# Fitting a nanobody to the edge of a Cas2 sheet

The exposed edge of a beta sheet poses a mixed chemical problem. Its backbone needs hydrogen-bond partners, while the greasy side chains beside it favor shelter from water. This site on the CRISPR-associated endoribonuclease Cas2 adds a neighboring helix bearing aromatic, polar and charged groups.

The target: MNLIEPINKVFYIAVYDITNPKKLPKVLKTFRKYMNWVQNSAFEGYLTAKQYQSLKEKLSAIINKEKDSIIFYYAEEQKHIGKKIIGTEKNEITQFF

The starting nanobody: QVQLVESGGGLVQAGGSLRLSCAVSGRTFIYPSMGWFRQAPGKEREFVAGIDMIGGTTYVADSAKGRFTISRDNAKNSVYLQMDSLKPEDTALYYCAASRIIVIRGSLREEEIDYWGQGTQVTVSS

Folding the sequences together gives this model.
């Protein structure tokens, strides 16, 4: 068994706009299984292709594709995306470090 | 520099088939969204088919459902459009398109496209 496997992970930023507020808790619970919460309507994190596809399928089953929006931005590495914060950083995980 | 190179267009009789190919040349970056648009003379460019290059999910416009199939070959960084049961109204300039975003809606809008091919002509005769 190979303990060092090539893991092809890609960095994603997901943003969403869900019109039915009753669906929002399930959307958030689904995102939290795969990605890190950044702020309202935004998650980020590294995903393998399998994780990405699983997340996309689960979200597709929850949302109304005619009225709702979920967009994934994609980069090979997080460092390839410039990030500047104005105001308070809401991500509690980064606040511990 | 990124270039999209289409091939496979041509003249075909109604009822016939064509297979379009689009290869990404230049950098090795994989675009997560790729697809095909078409523009007939005097009309606006319209979405035909798209594919999520990471997950493999495909989307086909209503006008092409059941007749066109989009597929991918990630090793060659390429997408293909199999066009069956062609009709004269399918005559158009077909453009390969690529985007750095993925939209769960499935179909892509022109403003969401980052790169366009030069187009390959498909002509369907009666």
């Amino acid at each position: 068994m190979n303990l060092i496997e090539p893991i092809n992970k890609v960095f994603y930023i997901a943003v969403y706009d869900i019109t039915n507020p009753k669906k929002l808790p399930k959307v958030l619970k689904t995102f939290r299984k795969y990605m890190n919460w950044v702020q309202n309507s935004a998650f980020e994190g590294y995903l393998t292709a399998k994780q990405y596809q699983s997340l996309k399928e689960k979200l597709s089953a929850i949302i109304n594709k005619e009225k709702d929006s979920i967009i994934f931005y994609y980069a090979e590495e997080q460092k390839h995306i410039g990030k500047k914060i104005i105001g308070t950083e809401k991500n509690e995980i980064t606040q511990f470090f | 520099q990124v270039q999209l190179v289409e091939s496979g267009g041509g003249l075909v009789q109604a009822g016939g088939s064509l297979r379009l190919s689009c290869a990404v040349s230049g950098r090795t970056f994989i675009y997560p969204s790729m697809g095909w648009f078409r523009q007939a003379p005097g009309k606006e460019r319209e979405f035909v088919a798209g594919i999520d290059m990471i997950g493999g999910t495909t989307y086909v416009a209503d006008s092409a459902k059941g007749r066109f199939t989009i597929s991918r070959d990630n090793a060659k960084n390429s997408v293909y459009l199999q066009m069956d049961s062609l009709k004269p109204e399918d005559t158009a300039l077909y453009y390969c398109a690529a985007s750095r975003i993925i939209v769960i809606r499935g179909s892509l809008r022109e403003e969401e496209i980052d790169y366009w091919g030069q187009g390959t002509q498909v002509t369907v005769s009666s």

At the start, I102 and I104 in the binder's CDR3 loop made backbone hydrogen bonds with the target strand at F72 and I70, while CDR2 faced the target helix around Y52 and K56. Every structure and outcome here was computed, with no measured affinity behind any verdict. Each trial changed the current lead, meaning the best binder so far.

1. By the model's reckoning, the R100T variant was a weaker binder than the current lead. This CDR3 arginine had only grazed target F72, Y73 and Y74, yet with threonine the binder could not be placed reliably. Such faint contacts do not explain the loss.

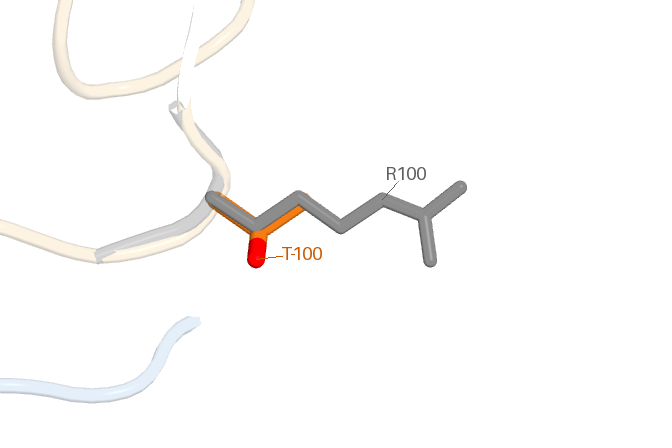
R100T, with no target residue near enough to draw; close-ups show the old side chain in gray, the new in orange and target residues in blue. The close-ups each come from a single predicted structure, whose polar contacts are dashed; some don't hold up in repeat predictions, and the text doesn't count them.

2. When E111S was introduced, predicted binding was essentially unchanged. Neither glutamate nor serine at this CDR3 position made lasting contact with Cas2, so the charge appeared to matter little. E111 stayed.

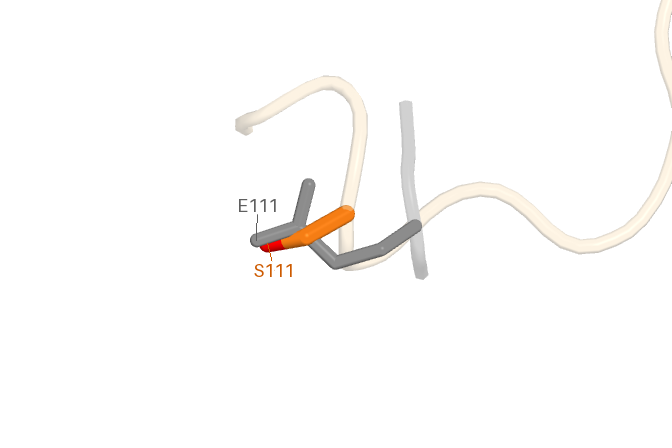
E111S, with no target residue close enough to show.

3. Of the current lead and the V103I variant, the better predicted binder was the lead. V103, in CDR3, brushed target I70 and I71, and isoleucine left the binding mode uncertain. There may be little room for an extra carbon where the loop meets the strand.

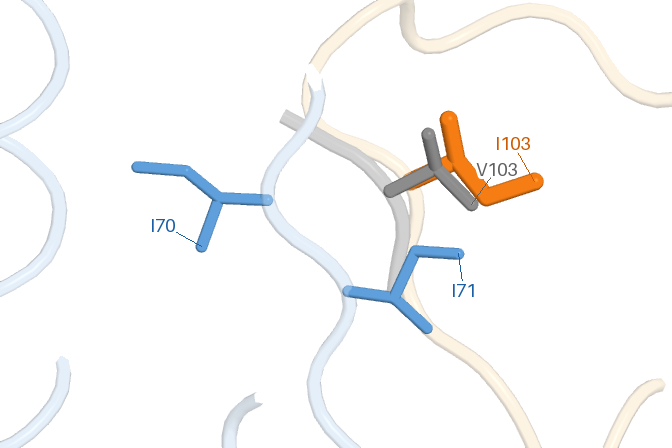
V103I beside target I70 and I71.

4. Against the current lead, G55F was predicted to make a poorer binder. The CDR2 glycine lay just within reach of target Y52 and Q53, and the variant had no dependable placement. A bulky ring may have crowded the helix or strained the loop.

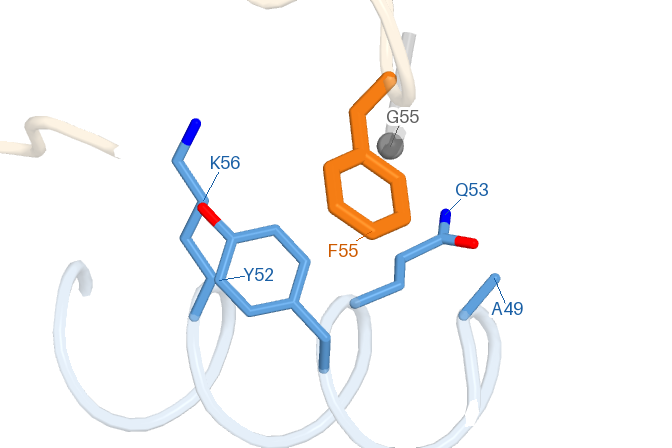
G55F with target A49, Y52, Q53 and K56.

5. The D52L variant's affinity was estimated to be lower than the current lead's. Binder D52, in CDR2, had rested against target Y52, hydrogen-bonded to it and formed a salt bridge with target K56. Leucine has a similar shape but can make neither polar bond, which probably explains why no convincing complex emerged.

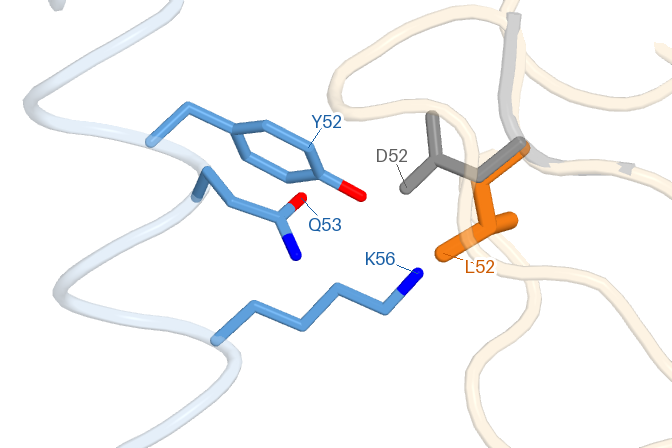
D52L laid onto the earlier design's pose, with target Y52, Q53 and K56.

6. Introducing G55D gave an improvement in predicted binding. Where glycine had hardly met target Y52 and Q53, aspartate settled against both and added a salt bridge to target K56. A small acid apparently suited this polar, positively charged patch in a way phenylalanine had not. G55D was carried forward.

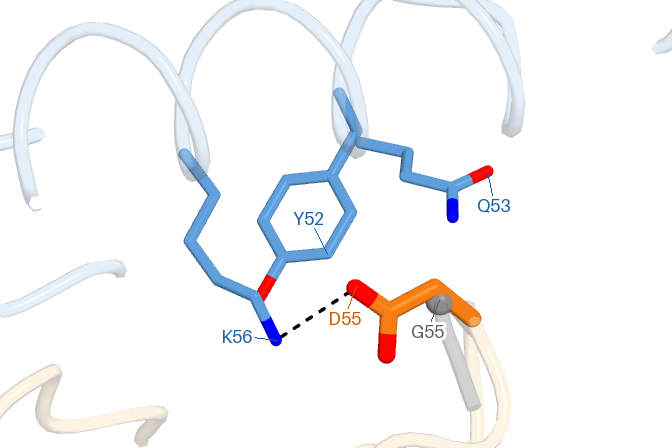
G55D with target Y52, Q53 and K56.

7. The model rated D55P/V103Y a far weaker binder than the current lead. Proline removed the new salt bridge, tyrosine replaced a valine now resting on target I71, and the complex became uncertain. Lost charge, a stiffened CDR2 or crowding at the strand could each have contributed.

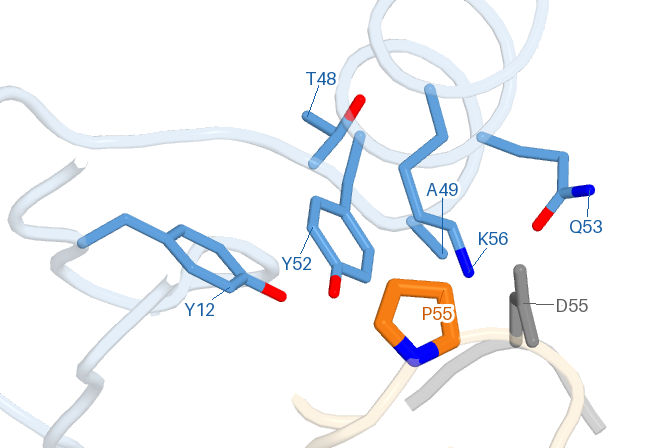
D55P with target Y12, T48, A49, Y52, Q53 and K56.

8. With I54V introduced, modelled binding stayed about the same. Valine reached target A49, Y52 and Y74 just as isoleucine had, suggesting that this hydrophobic CDR2 contact could spare a carbon. The lead kept I54.

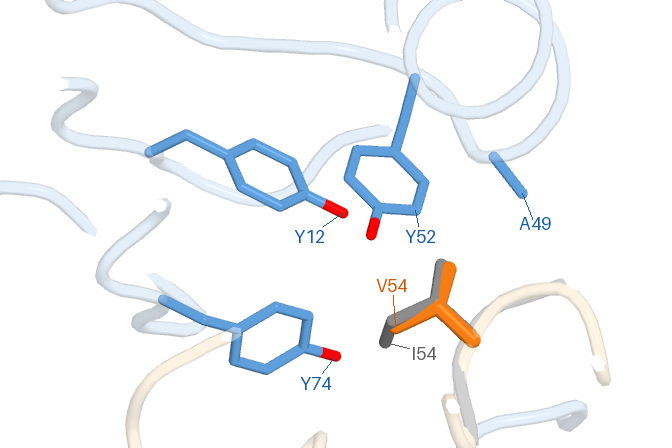
I54V among target Y12, A49, Y52 and Y74.

9. Between the current lead and I102L/I104M, the predictions favored neither. Both backbone bonds to the target strand survived, and L102 still lay against target Y52 and F72. M104 lost the packing against target F72 but held K56, L59, S60, I63 and I70. Elsewhere, binder D55 gained packing against target K56, and binder R100 a backbone bond to target Y74. Similar hydrophobic side chains seemed acceptable here, but the pair was not adopted.

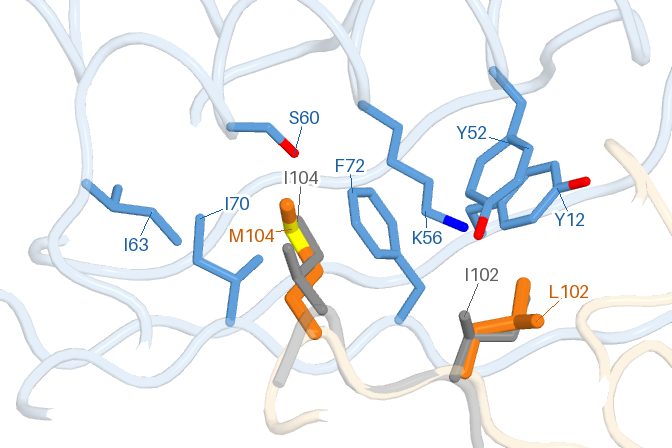
I102L/I104M with target Y12, Y52, K56, S60, I63, I70 and F72.

10. R100Q was predicted to leave the binder about as good as the current lead, which kept R100. Arginine had skimmed target F72 and Y74, and glutamine skimmed only F72. The positive charge looked dispensable, so threonine's earlier cost may have come from its short, branched shape, though it was tested in a different lead.

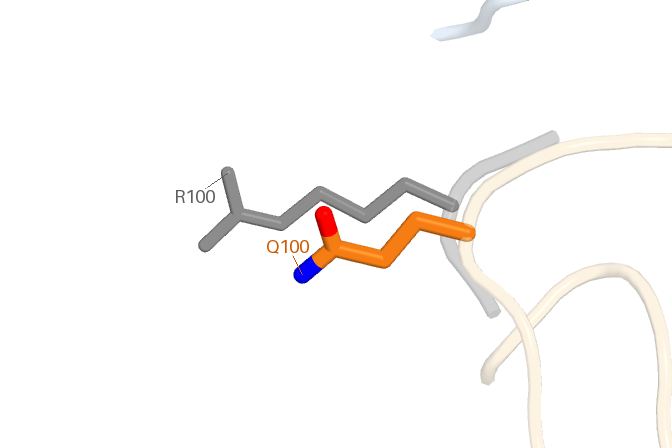
R100Q, with no target residue within drawing distance.

11. The estimated affinity of D52E fell below that of the current lead. Glutamate kept the charge that aspartate had offered target Y52 and K56, but the variant found no well-defined position. Side-chain length seemed to count as well as charge.

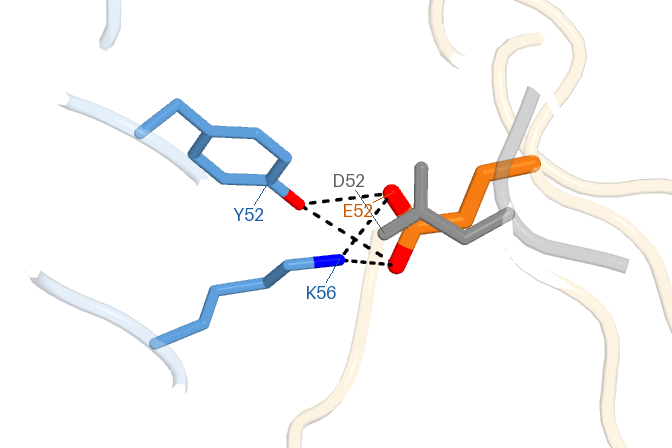
D52E beside target Y52 and K56.

12. Introducing I104R brought a steep decline in predicted binding. I104 had nestled between the target's helix and strand, among K56, L59, S60, I63, I70 and F72. Arginine gave no trustworthy complex, plausibly because it brought a positive charge to a largely greasy pocket bordered by a lysine.

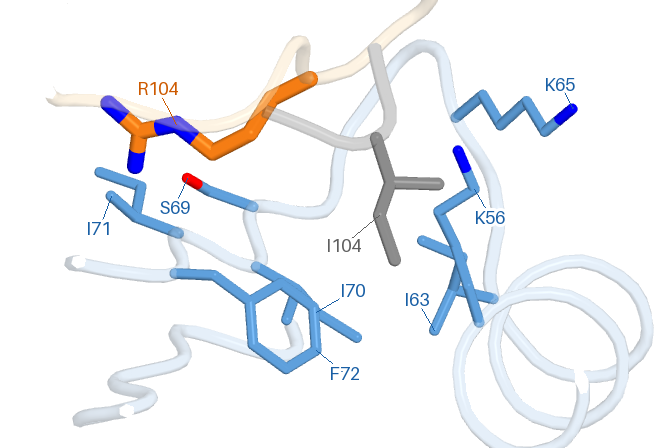
I104R laid onto the earlier design's pose, with target K56, I63, K65, S69, I70, I71 and F72.

13. As the model judged it, D52S was a much weaker binder than the current lead. Its placement was unresolved. Serine can hydrogen-bond, but it cannot replace the salt bridge to target K56 and may be too short to reach target Y52.

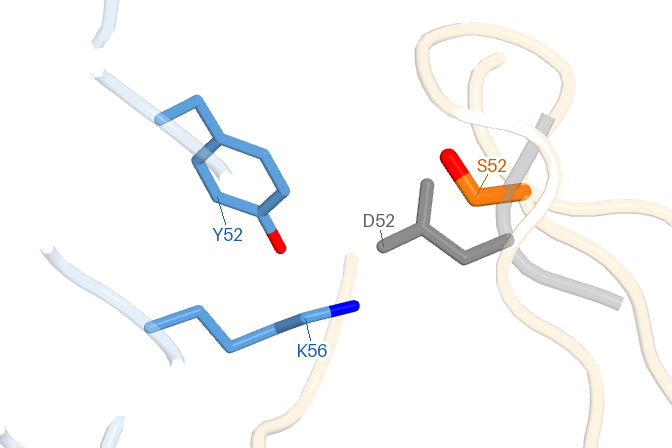
D52S beside target Y52 and K56.

14. When M34P/I102L was introduced, predicted binding improved. Position 34, in CDR1, had no stable target contact before or after, but the binder shifted on Cas2. L102 kept its backbone bond to target F72 and its contact with Y52, while its side chain traded F72 for Y74. Binder Y31 gained a backbone hydrogen bond to target Y74 as binder P32 lost touch with that residue. Proline may have reshaped CDR1, but neither change was tested alone. Both were carried forward.

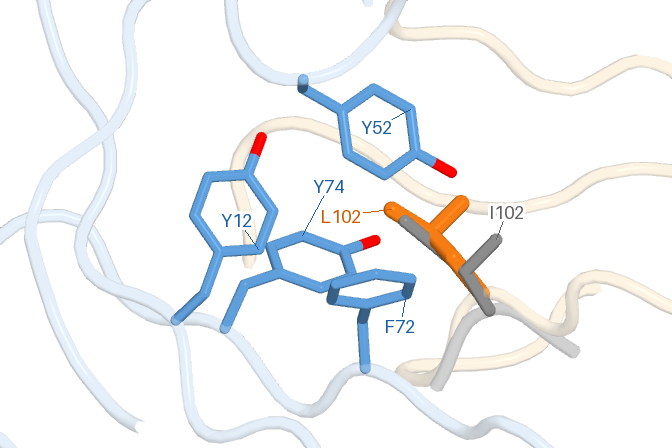
I102L with target Y12, Y52, F72 and Y74.

15. Against the current lead, G26K/S99E was predicted to make a far poorer binder. G26 in CDR1 had lightly touched target L3, and S99 in CDR3 target Y74. The variant could not be positioned with confidence. Larger, charged residues may have disturbed either loop, but these slight contacts do not settle the cause.

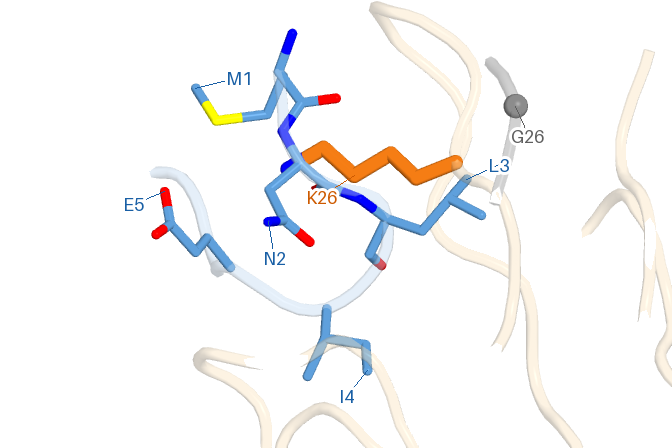
G26K laid onto the earlier design's pose, with target M1, N2, L3, I4 and E5.

16. The G106S variant's affinity was estimated to be far higher than the current lead's. The CDR3 glycine had no persistent partner, whereas serine made a backbone-to-backbone hydrogen bond with target K65, and binder I104 gained contact with target L59 and K65. Since the new bond used the main chain, serine may have helped by steadying the loop. The gain came although binder Y59 lost a hydrogen bond to target K56 and binder D62 approached the like-charged target E66. G106S was kept.

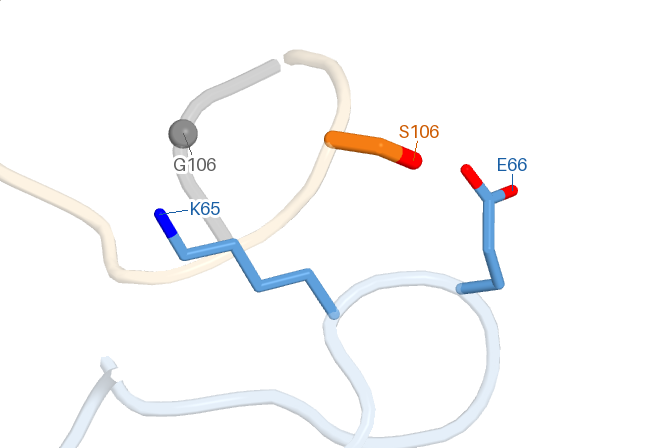
G106S with target K65 and E66, the old binder laid onto the new pose.

17. Introducing D52E into this newer lead produced a decline in modelled binding. This time glutamate retained the hydrogen bond to target Y52 and the salt bridge to K56, but no longer packed against the tyrosine. Binder Y31 also lost contact with target N2, while binder R100 gained a backbone hydrogen bond to target Y74. The longer acid apparently made the same polar bonds with a poorer fit.

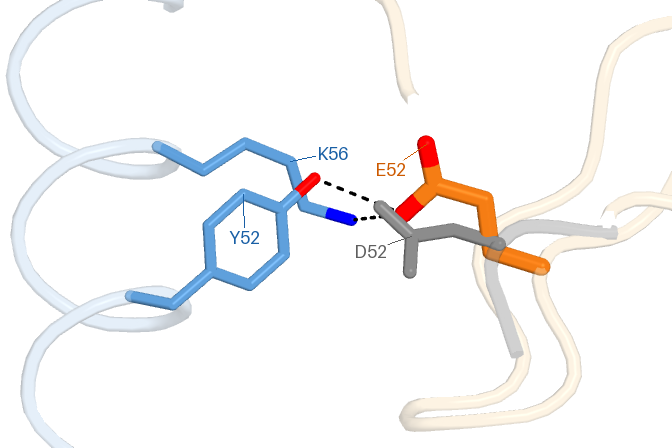
D52E with target Y52 and K56.

18. By the model's reckoning, Y31H was as good a binder as the current lead. The CDR1 tyrosine had lain against target N2, L3 and I4 and made a backbone hydrogen bond to target Y74, while histidine retained only I4. The contacts do not explain why this cost so little. Y31 stayed.

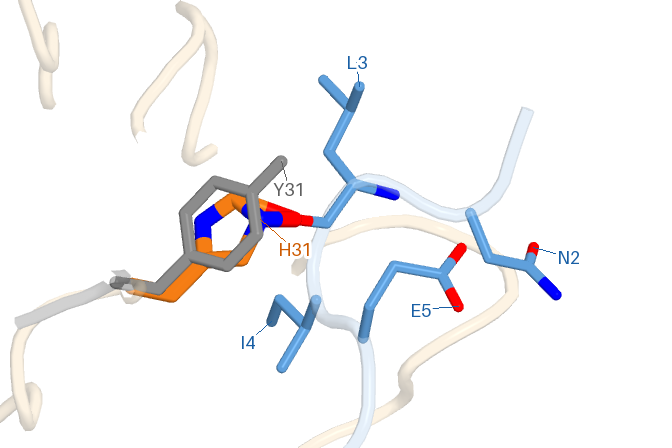
Y31H with target N2, L3, I4 and E5.

The best design overall was the lead from trial 16, carrying M34P/G55D/I102L/G106S. It was predicted to bind far better than the starting nanobody, with a confidently modelled interface.

Its sequence: QVQLVESGGGLVQAGGSLRLSCAVSGRTFIYPSPGWFRQAPGKEREFVAGIDMIDGTTYVADSAKGRFTISRDNAKNSVYLQMDSLKPEDTALYYCAASRILVIRSSLREEEIDYWGQGTQVTVSS

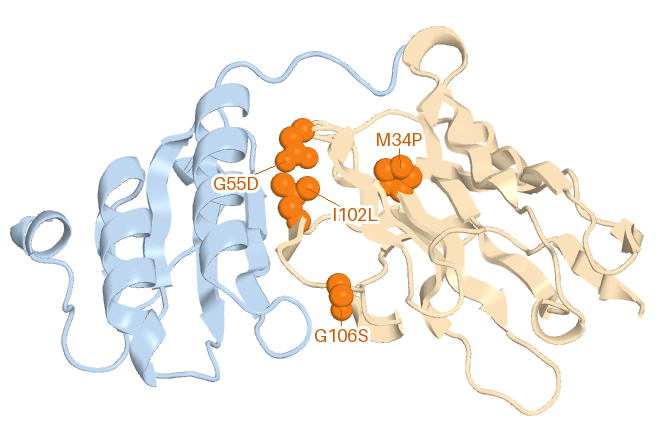
The final complex, with Cas2 in pale blue, the binder in pale orange and side chains that differ from the start as orange spheres.

For this target, the predictions favored a CDR3 that ran along the sheet edge, with binder positions 102, 104 and 106 bonding to the backbone of target F72, I70 and K65. That stretch suited isoleucine or leucine at 102, a hydrophobic side chain at 104 and serine over glycine at 106. Against the helix, they favored aspartates at binder 52 and 55, both paired with target K56, and isoleucine or valine at 54. Proline at 34 was favored together with leucine at 102, while positions 31, 100 and 111 accepted histidine, glutamine and serine respectively.

The predictions argued against a positive charge at binder 104, an aromatic ring at 55, extra bulk at 103, threonine at 100, and the pairs D55P/V103Y and G26K/S99E. Their most consistent advice was to keep binder D52, where a greasy, a shorter and a longer replacement all fared worse.